The target is a DUF1330 domain-containing protein from Mycolicibacterium.

Target sequence: MNGERPDLEALSRLPADRPVVMVNLMKFTAQGRDGYQRYVDEATPHLKRIGARVRYAGDRRESVLGSDVWWDAIMVVEYPSPQAFIDMVTDPGYRDAHRLRNDALERHELIATTAWS

Starting minibinder: SMTKKEILRELKKVLEEQVRENKGGNKDEIEALYAQIKKAVKEGDAKEFQHKMTKLQSFLYFEAGASDDTMYRVNALAAQLRALV

Here is the predicted structure of the unmutated complex.
Amino acid sequence: MNGERPDLEALSRLPADRPVVMVNLMKFTAQGRDGYQRYVDEATPHLKRIGARVRYAGDRRESVLGSDVWWDAIMVVEYPSPQAFIDMVTDPGYRDAHRLRNDALERHELIATTAWS
Amino acid sequence: SMTKKEILRELKKVLEEQVRENKGGNKDEIEALYAQIKKAVKEGDAKEFQHKMTKLQSFLYFEAGASDDTMYRVNALAAQLRALV
């Protein structure tokens, strides 16, 4: 339980009036790709409600330069503010989606970024 | 629409219910966070408000075992305060 708690306090220190772009790095369980699609379906109404936008999602194919990485896929989601993400993950209605996400992933990292432009 | 004072009063009521329903558990942490939020709202300190309100929401959701109803009420009040700070 505590290992799945995002550091929302860190997000609360980011500029409140700027979008945050969350980079999801994901390694799926054996059945996880289908499970992750179910998460996406369940999460879509929540993302729409808070104004979030998927900027990119894709499978890892080749490591063209550098070392191999651990993750299978990347999903990049823009939230209109850090508070929008916080509101989503503390919404009781999001719990079922969160469980589906956790069940689909063997390992994941979620990194907050701000866009260069 | 509610004033800042009215929203803070409603937030206090919800938090008192949480403490009572948990037989006094987490009382000190919740009361401290409420006091810090109230101060930030009265001072118009949006950054401090954002930080402390997030801390309260996270604590209630992940640590204090707040019910779904409590979280919906707290989150709605937080959004109303945020619009006014």
């Amino acid at each position: 339980m505590n290992g799945e708690r995002p550091d929302l306090e860190a997000l609360s220190r980011l500029p409140a009036d700027r979008p945050v772009v969350m980079v999801n790095l994901m390694k799926f369980t054996a059945q996880g790709r289908d499970g992750y699609q179910r998460y996406v379906d369940e999460a879509t109404p929540h993302l729409k409600r808070i104004g979030a936008r998927v900027r990119y999602a894709g499978d890892r194919r080749e490591s063209v330069l550098g070392s191999d990485v651990w993750w299978d896929a990347i999903m990049v989601v823009e939230y209109p503010s850090p508070q929008a993400f916080i509101d989503m993950v503390t919404d009781p209605g999001y719990r079922d989606a969160h469980r589906l996400r956790n069940d689909a992933l063997e390992r994941h990292e979620l990194i907050a970024t701000t866009a260069w432009s | 629409s509610m004033t800042k004072k009215e929203i803070l009063r409603e937030l206090k009521k919800v938090l008192e219910e949480q403490v009572r329903e948990n037989k006094g558990g987490n009382k000190d942490e919740i009361e401290a966070l409420y006091a810090q939020i109230k101060k930030a709202v009265k001072e118009g300190d949006a950054k401090e408000f954002q930080h402390k309100m997030t801390k309260l929401q996270s604590f209630l959701y992940f640590e204090a075992g707040a019910s779904d109803d409590t979280m919906y009420r707290v989150n709605a009040l937080a959004a109303q305060l945020r619009a006014l700070v």

None of these binders has been made or tested, so the structures and the effects on binding are all computed predictions.

## Design 1: R82N

R82, on helix 4 of the binder, lies against target Q83 and hydrogen bonds to it. Swapped into the starting sequence, our first reference, R82N severely impairs predicted binding. No reliable bound pose emerges, possibly because asparagine is too short to reach Q83.

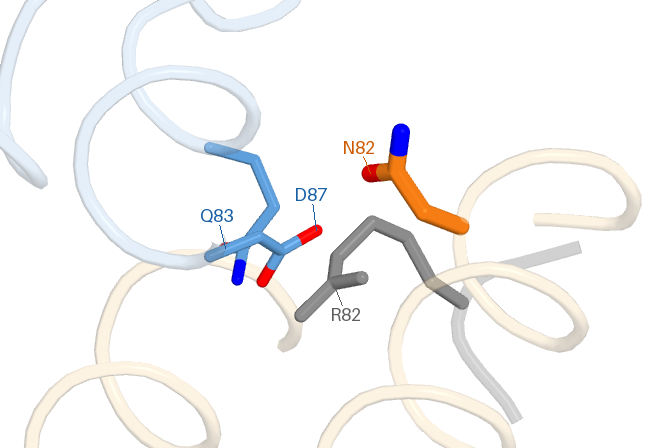
R82N near target Q83 and D87, with the old side chain gray, the new one orange and target residues blue. Here and below, any dashes link polar atoms that lie close in one sampled model; the description keeps to bonds found in a majority of the models.

## Design 2: Y72M

The binder is altered by Y72M, replacing a helix 4 ring that rests on target P92 and hydrogen bonds to the G93 backbone. Its predicted grip loosens. Methionine still touches P92, but the bond to G93 disappears, as does the one between binder R82 and target Q83. Those losses probably explain the decline.

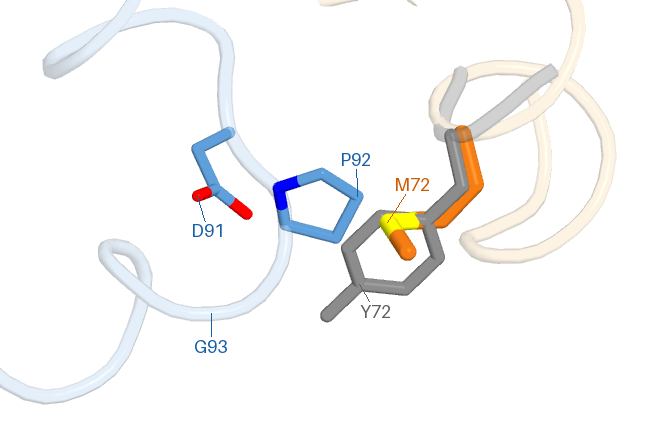
Y72M beside target D91, P92 and G93.

## Design 3: Q50E and E63L

On binder helix 3, Q50 touches target S12 and A16, while E63 forms a salt bridge with target R5. Predicted binding after Q50E and E63L deteriorates sharply, and the binder cannot be placed with confidence. Leucine cannot keep the salt bridge, but either mutation could be responsible.

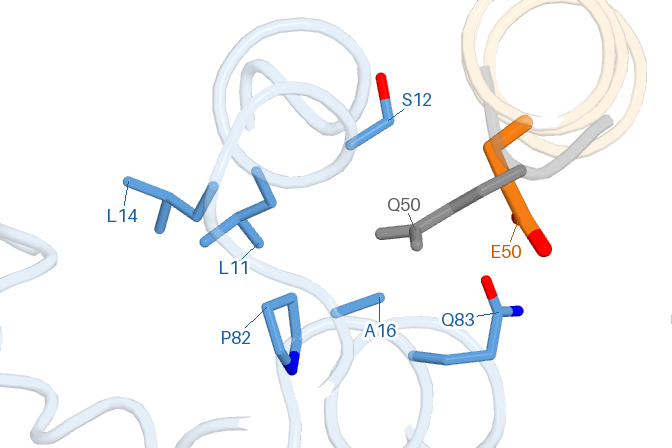
Q50E with nearby target residues, including S12, A16 and Q83.

## Design 4: Y61D

Binder Y61, on helix 3, sits against target T90 and R95 and hydrogen bonds to the latter. Introduced into the reference, Y61D greatly weakens modelled binding, leaving no trustworthy pose. Aspartate could in principle pair with arginine, but a small charged group seems a poor substitute for the ring's broad surface.

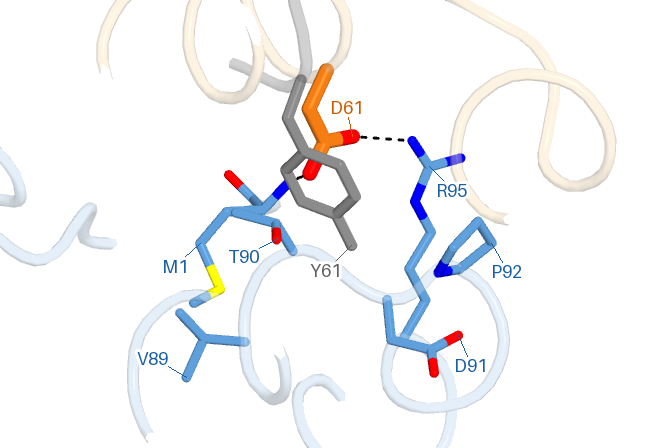
Y61D facing the target around T90, P92 and R95.

## Design 5: Q50K and R82V

The binder takes Q50K, where glutamine meets target S12 and A16, and R82V, where arginine bonds to target Q83. Its computed hold becomes much weaker, with no dependable pose. Like asparagine in design 1, valine lacks arginine's reach, although the lysine may also contribute.

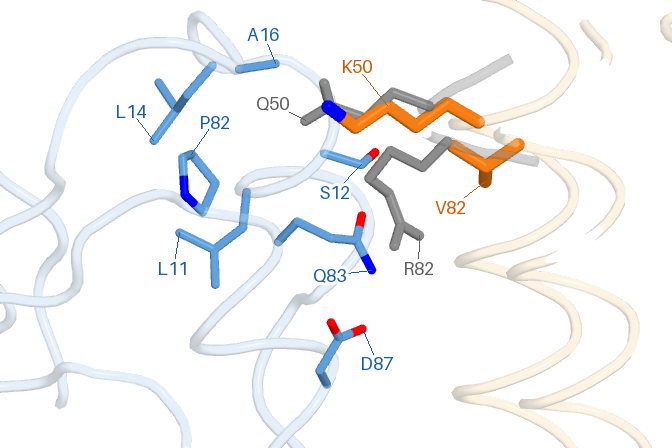
Q50K and R82V with target residues including S12, A16, Q83 and D87.

## Design 6: D68Y and M71F

Binder D68 and M71, on helix 4, both contact target P92, and D68 also forms a salt bridge with target R95. Expected binding after D68Y and M71F falls steeply, and the bound arrangement is uncertain. The lost charge pair and crowding by two rings are both plausible causes.

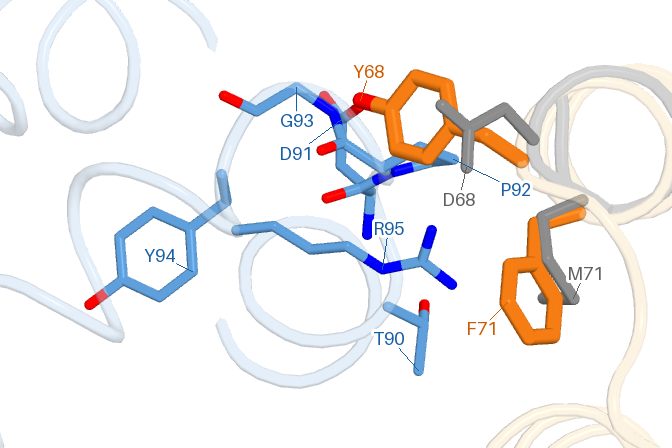
D68Y and M71F laid onto the reference pose, near target P92 and R95.

## Design 7: K55I, D68M and Y72M

Binder K55 touches target E9, D68 pairs with target R95, and Y72 contacts target P92 and G93. Together, K55I, D68M and Y72M badly impair predicted binding, and no convincing pose remains. Y72M is already unfavorable alone, and removing the salt bridge may add to the cost.

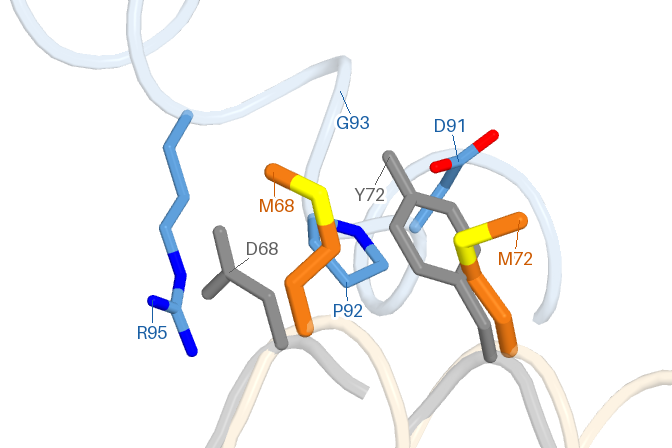
D68M and Y72M around target P92, G93 and R95.

## Design 8: A66R

The binder is altered by A66R, at a loop alanine that only grazes target R95. Its predicted grip stays about the same. The arginine brings a like charge close to R95, and binder Y61 loses its packing on that residue. The contacts don't explain why this is tolerated. The starting sequence remains the reference.

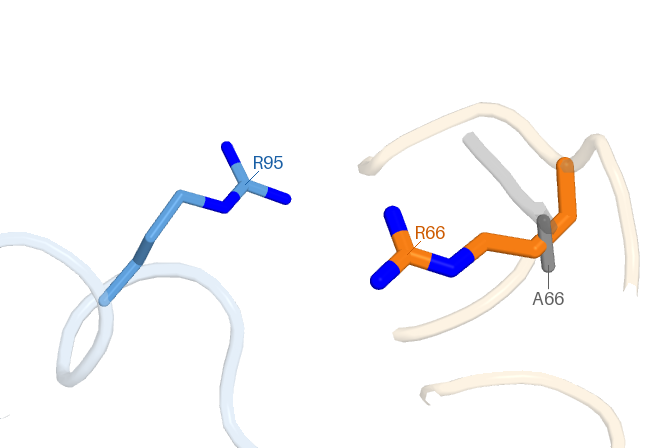
A66R next to target R95.

## Design 9: S58A, F62I and Y72E

Binder S58 hydrogen bonds to target R5, F62 covers target R5 and P6, and Y72 meets target P92 and G93. Modelled binding after S58A, F62I and Y72E is far poorer, with no reliable pose. Removing a hydroxyl and two aromatic rings probably weakens both patches, but the effects can't be separated.

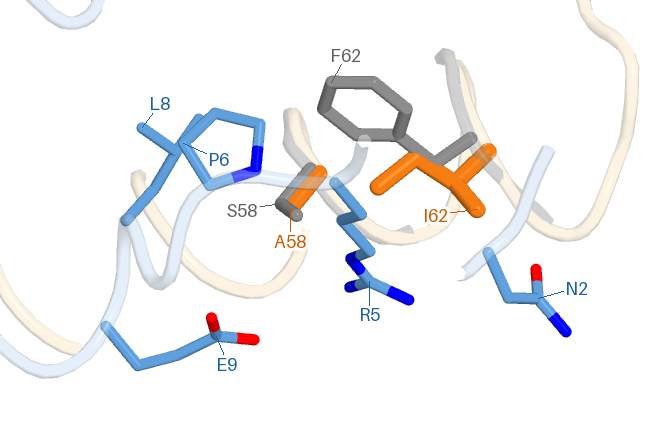
F62I and S58A laid onto the reference pose, near target R5, P6 and L8.

## Design 10: Y61F

Y61F removes the hydroxyl from the binder tyrosine that contacts target T90 and bonds to R95. Swapped into the reference, it boosts predicted binding. Phenylalanine keeps the packing on both residues without the hydrogen bond, suggesting that the ring is what matters here. This design becomes the reference.

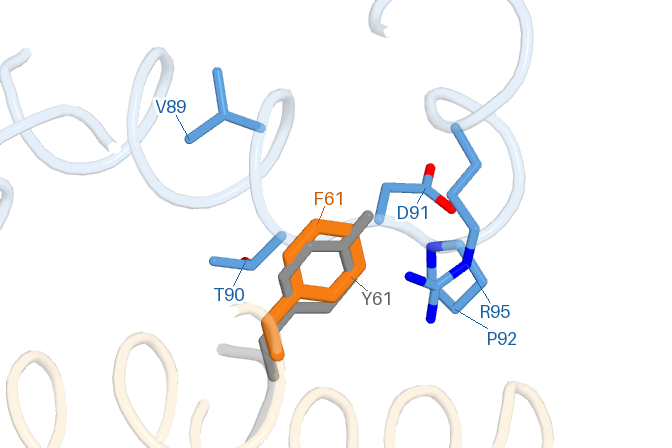
Y61F against target T90, R95 and their neighbors.

## Design 11: A66S and R82F

The binder receives A66S, where alanine brushes target R95, and R82F, where arginine bonds to target Q83. Its modelled hold loosens, so neither is kept.

S66 remains marginal, and F82 touches Q83 without a hydrogen bond. Binder H51 also loses its packing on target R13, while binder Q50 gains contact with target A16 and binder Q57 bonds to Q83. These gains apparently fail to cover the losses.

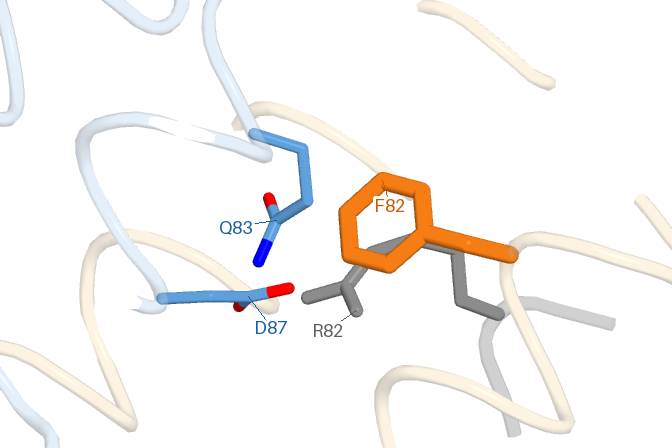
R82F beside target Q83 and D87.

## Design 12: Q50R and H51N

In the current reference, binder Q50 only skims target S12 and Q83, while H51 lies against target E9 and R13 and hydrogen bonds to S12. Predicted binding after Q50R and H51N improves.

R50 now rests on target A16, and the smaller N51 preserves the bond to S12. Arginine's reach may help, though neither mutation is tested alone. Both join Y61F in the reference.

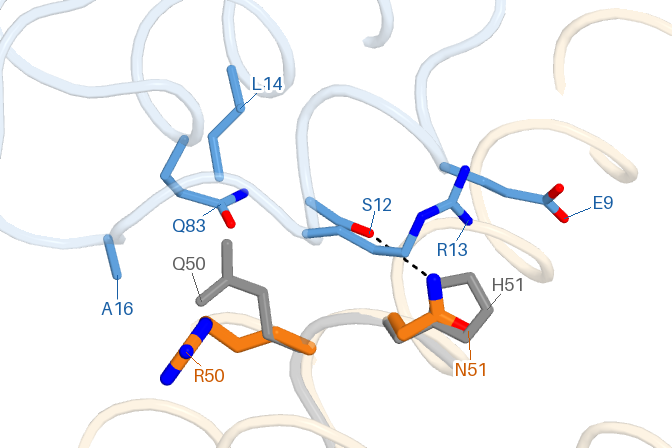
H51N and Q50R near target E9, S12, R13 and A16.

## Design 13: R50Y, N51S and N75H

Binder R50 contacts target A16, N51 bonds to target S12, and N75, on helix 4, bonds to the backbone of target T90. Placed in the reference, R50Y, N51S and N75H strongly impair computed binding and are dropped.

Y50 still meets A16, and S51 switches its bond to target E9. H75 keeps the backbone bond, adds one to the T90 side chain, and packs against target D87 and T90. Target D87 also gains a hydrogen bond from binder Q57 and a salt bridge from binder R82. These richer contacts don't explain the decline.

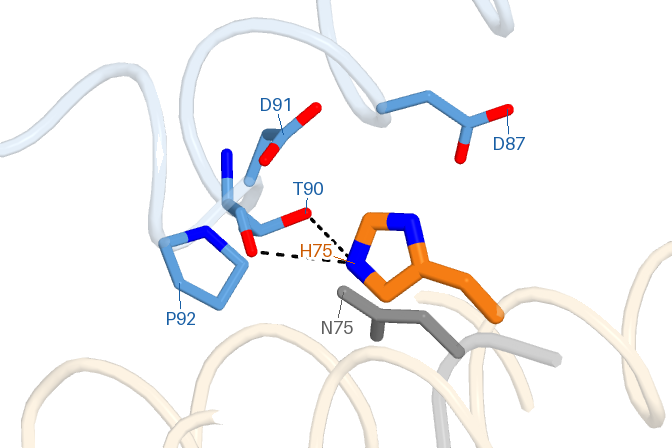
N75H among target D87, T90, D91 and P92.

## Design 14: Q57I, D69N and A76S

The binder is altered by Q57I, D69N and A76S. Q57, on helix 3, hardly reaches target T90, and the other two, on helix 4, have no lasting target contact. The predicted grip tightens.

I57 settles against T90, while N69 and S76 still lack steady partners. Nonpolar contact with threonine's methyl group is a plausible reason, but Q57I is not isolated. All three mutations carry forward.

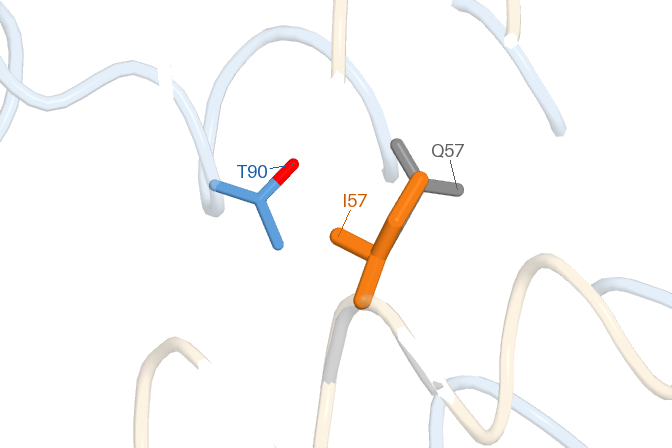
Q57I next to target T90.

## Design 15: E63Q

Binder E63 lies along target R5 and forms a salt bridge with it. Expected binding after E63Q remains comparable, and the reference is unchanged. Glutamine keeps the packing, but the salt bridge is lost, along with binder S58's hydrogen bond to R5. The charge therefore seems dispensable when a similarly shaped polar residue takes its place.

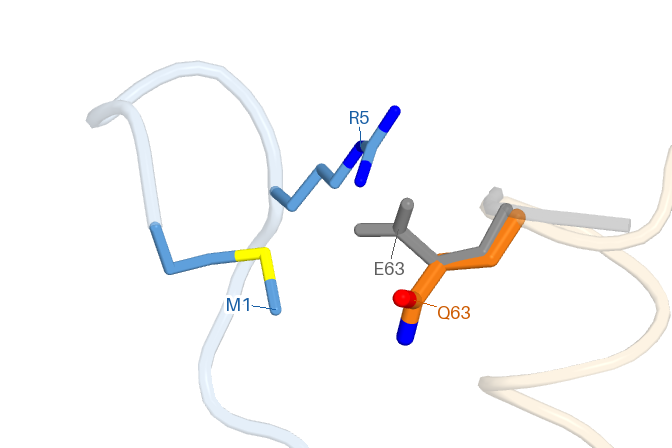
E63Q with target M1 and R5.

## Design 16: F61Q

Binder F61 rests on target T90 and R95. Swapped into the reference, F61Q greatly impairs predicted binding and is not kept. Glutamine still touches T90 and hydrogen bonds to R95 and the target V89 backbone, while the backbone of binder A66 gains a bond to R95. The new polar contacts apparently cannot replace the ring, perhaps because they must compete with water.

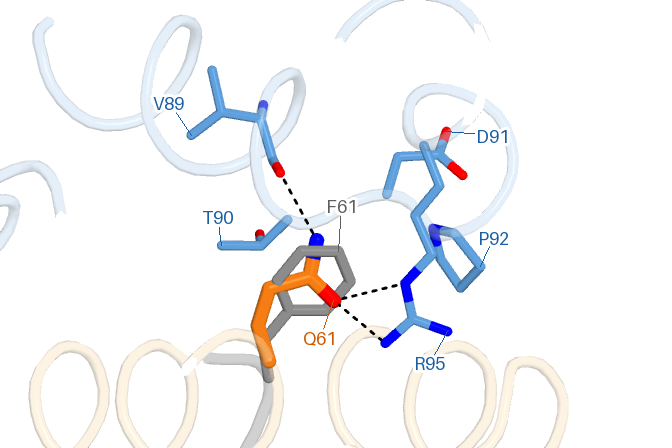
F61Q near target V89, T90 and R95.

## The final design and what the target favors

Design 14 is the best overall and is predicted to bind far better than the start, with a confidently modelled interface. It carries Q50R, H51N, Q57I, Y61F, D69N and A76S.

Final sequence: SMTKKEILRELKKVLEEQVRENKGGNKDEIEALYAQIKKAVKEGDAKEFRNKMTKLISFLFFEAGASDNTMYRVNSLAAQLRALV

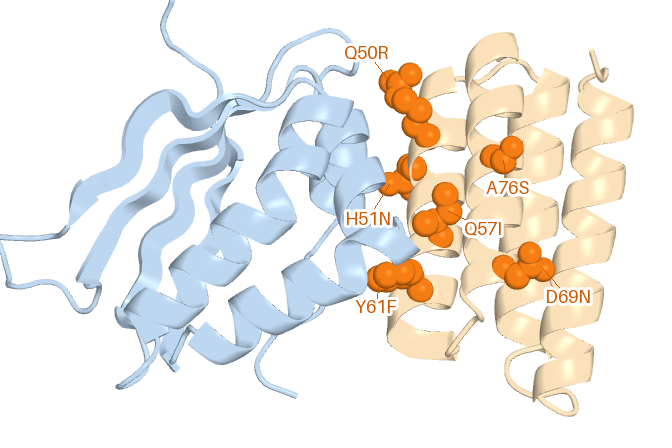
The final complex, with the target pale blue, the binder pale orange and side chains that differ from the start as orange spheres.

The predictions most clearly favor an aromatic ring at binder position 61, preferably phenylalanine, against target T90 and R95. Also on helix 3, they favor I57 on target T90, R50 on target A16 and N51 bonded to target S12, though these are supported only in combinations. Binder T54, never varied, contacts target L8, S12 and I86. Binder S58, F62 and E63 surround target R5, with glutamine tolerated at 63.

On helix 4, the predictions favor tyrosine at 72 for target P92 and G93, and the long, hydrogen-bonding arginine at 82 for target Q83. With less direct evidence, they support keeping acidic D68 by target R95, nonpolar M71 on target P92 and N75 at the target T90 backbone.

The changes to avoid are replacing the ring at 61 with a polar or charged side chain, removing the tyrosine at 72, and shortening 82. Extra hydrogen bonds alone are a poor guide to better predicted binding.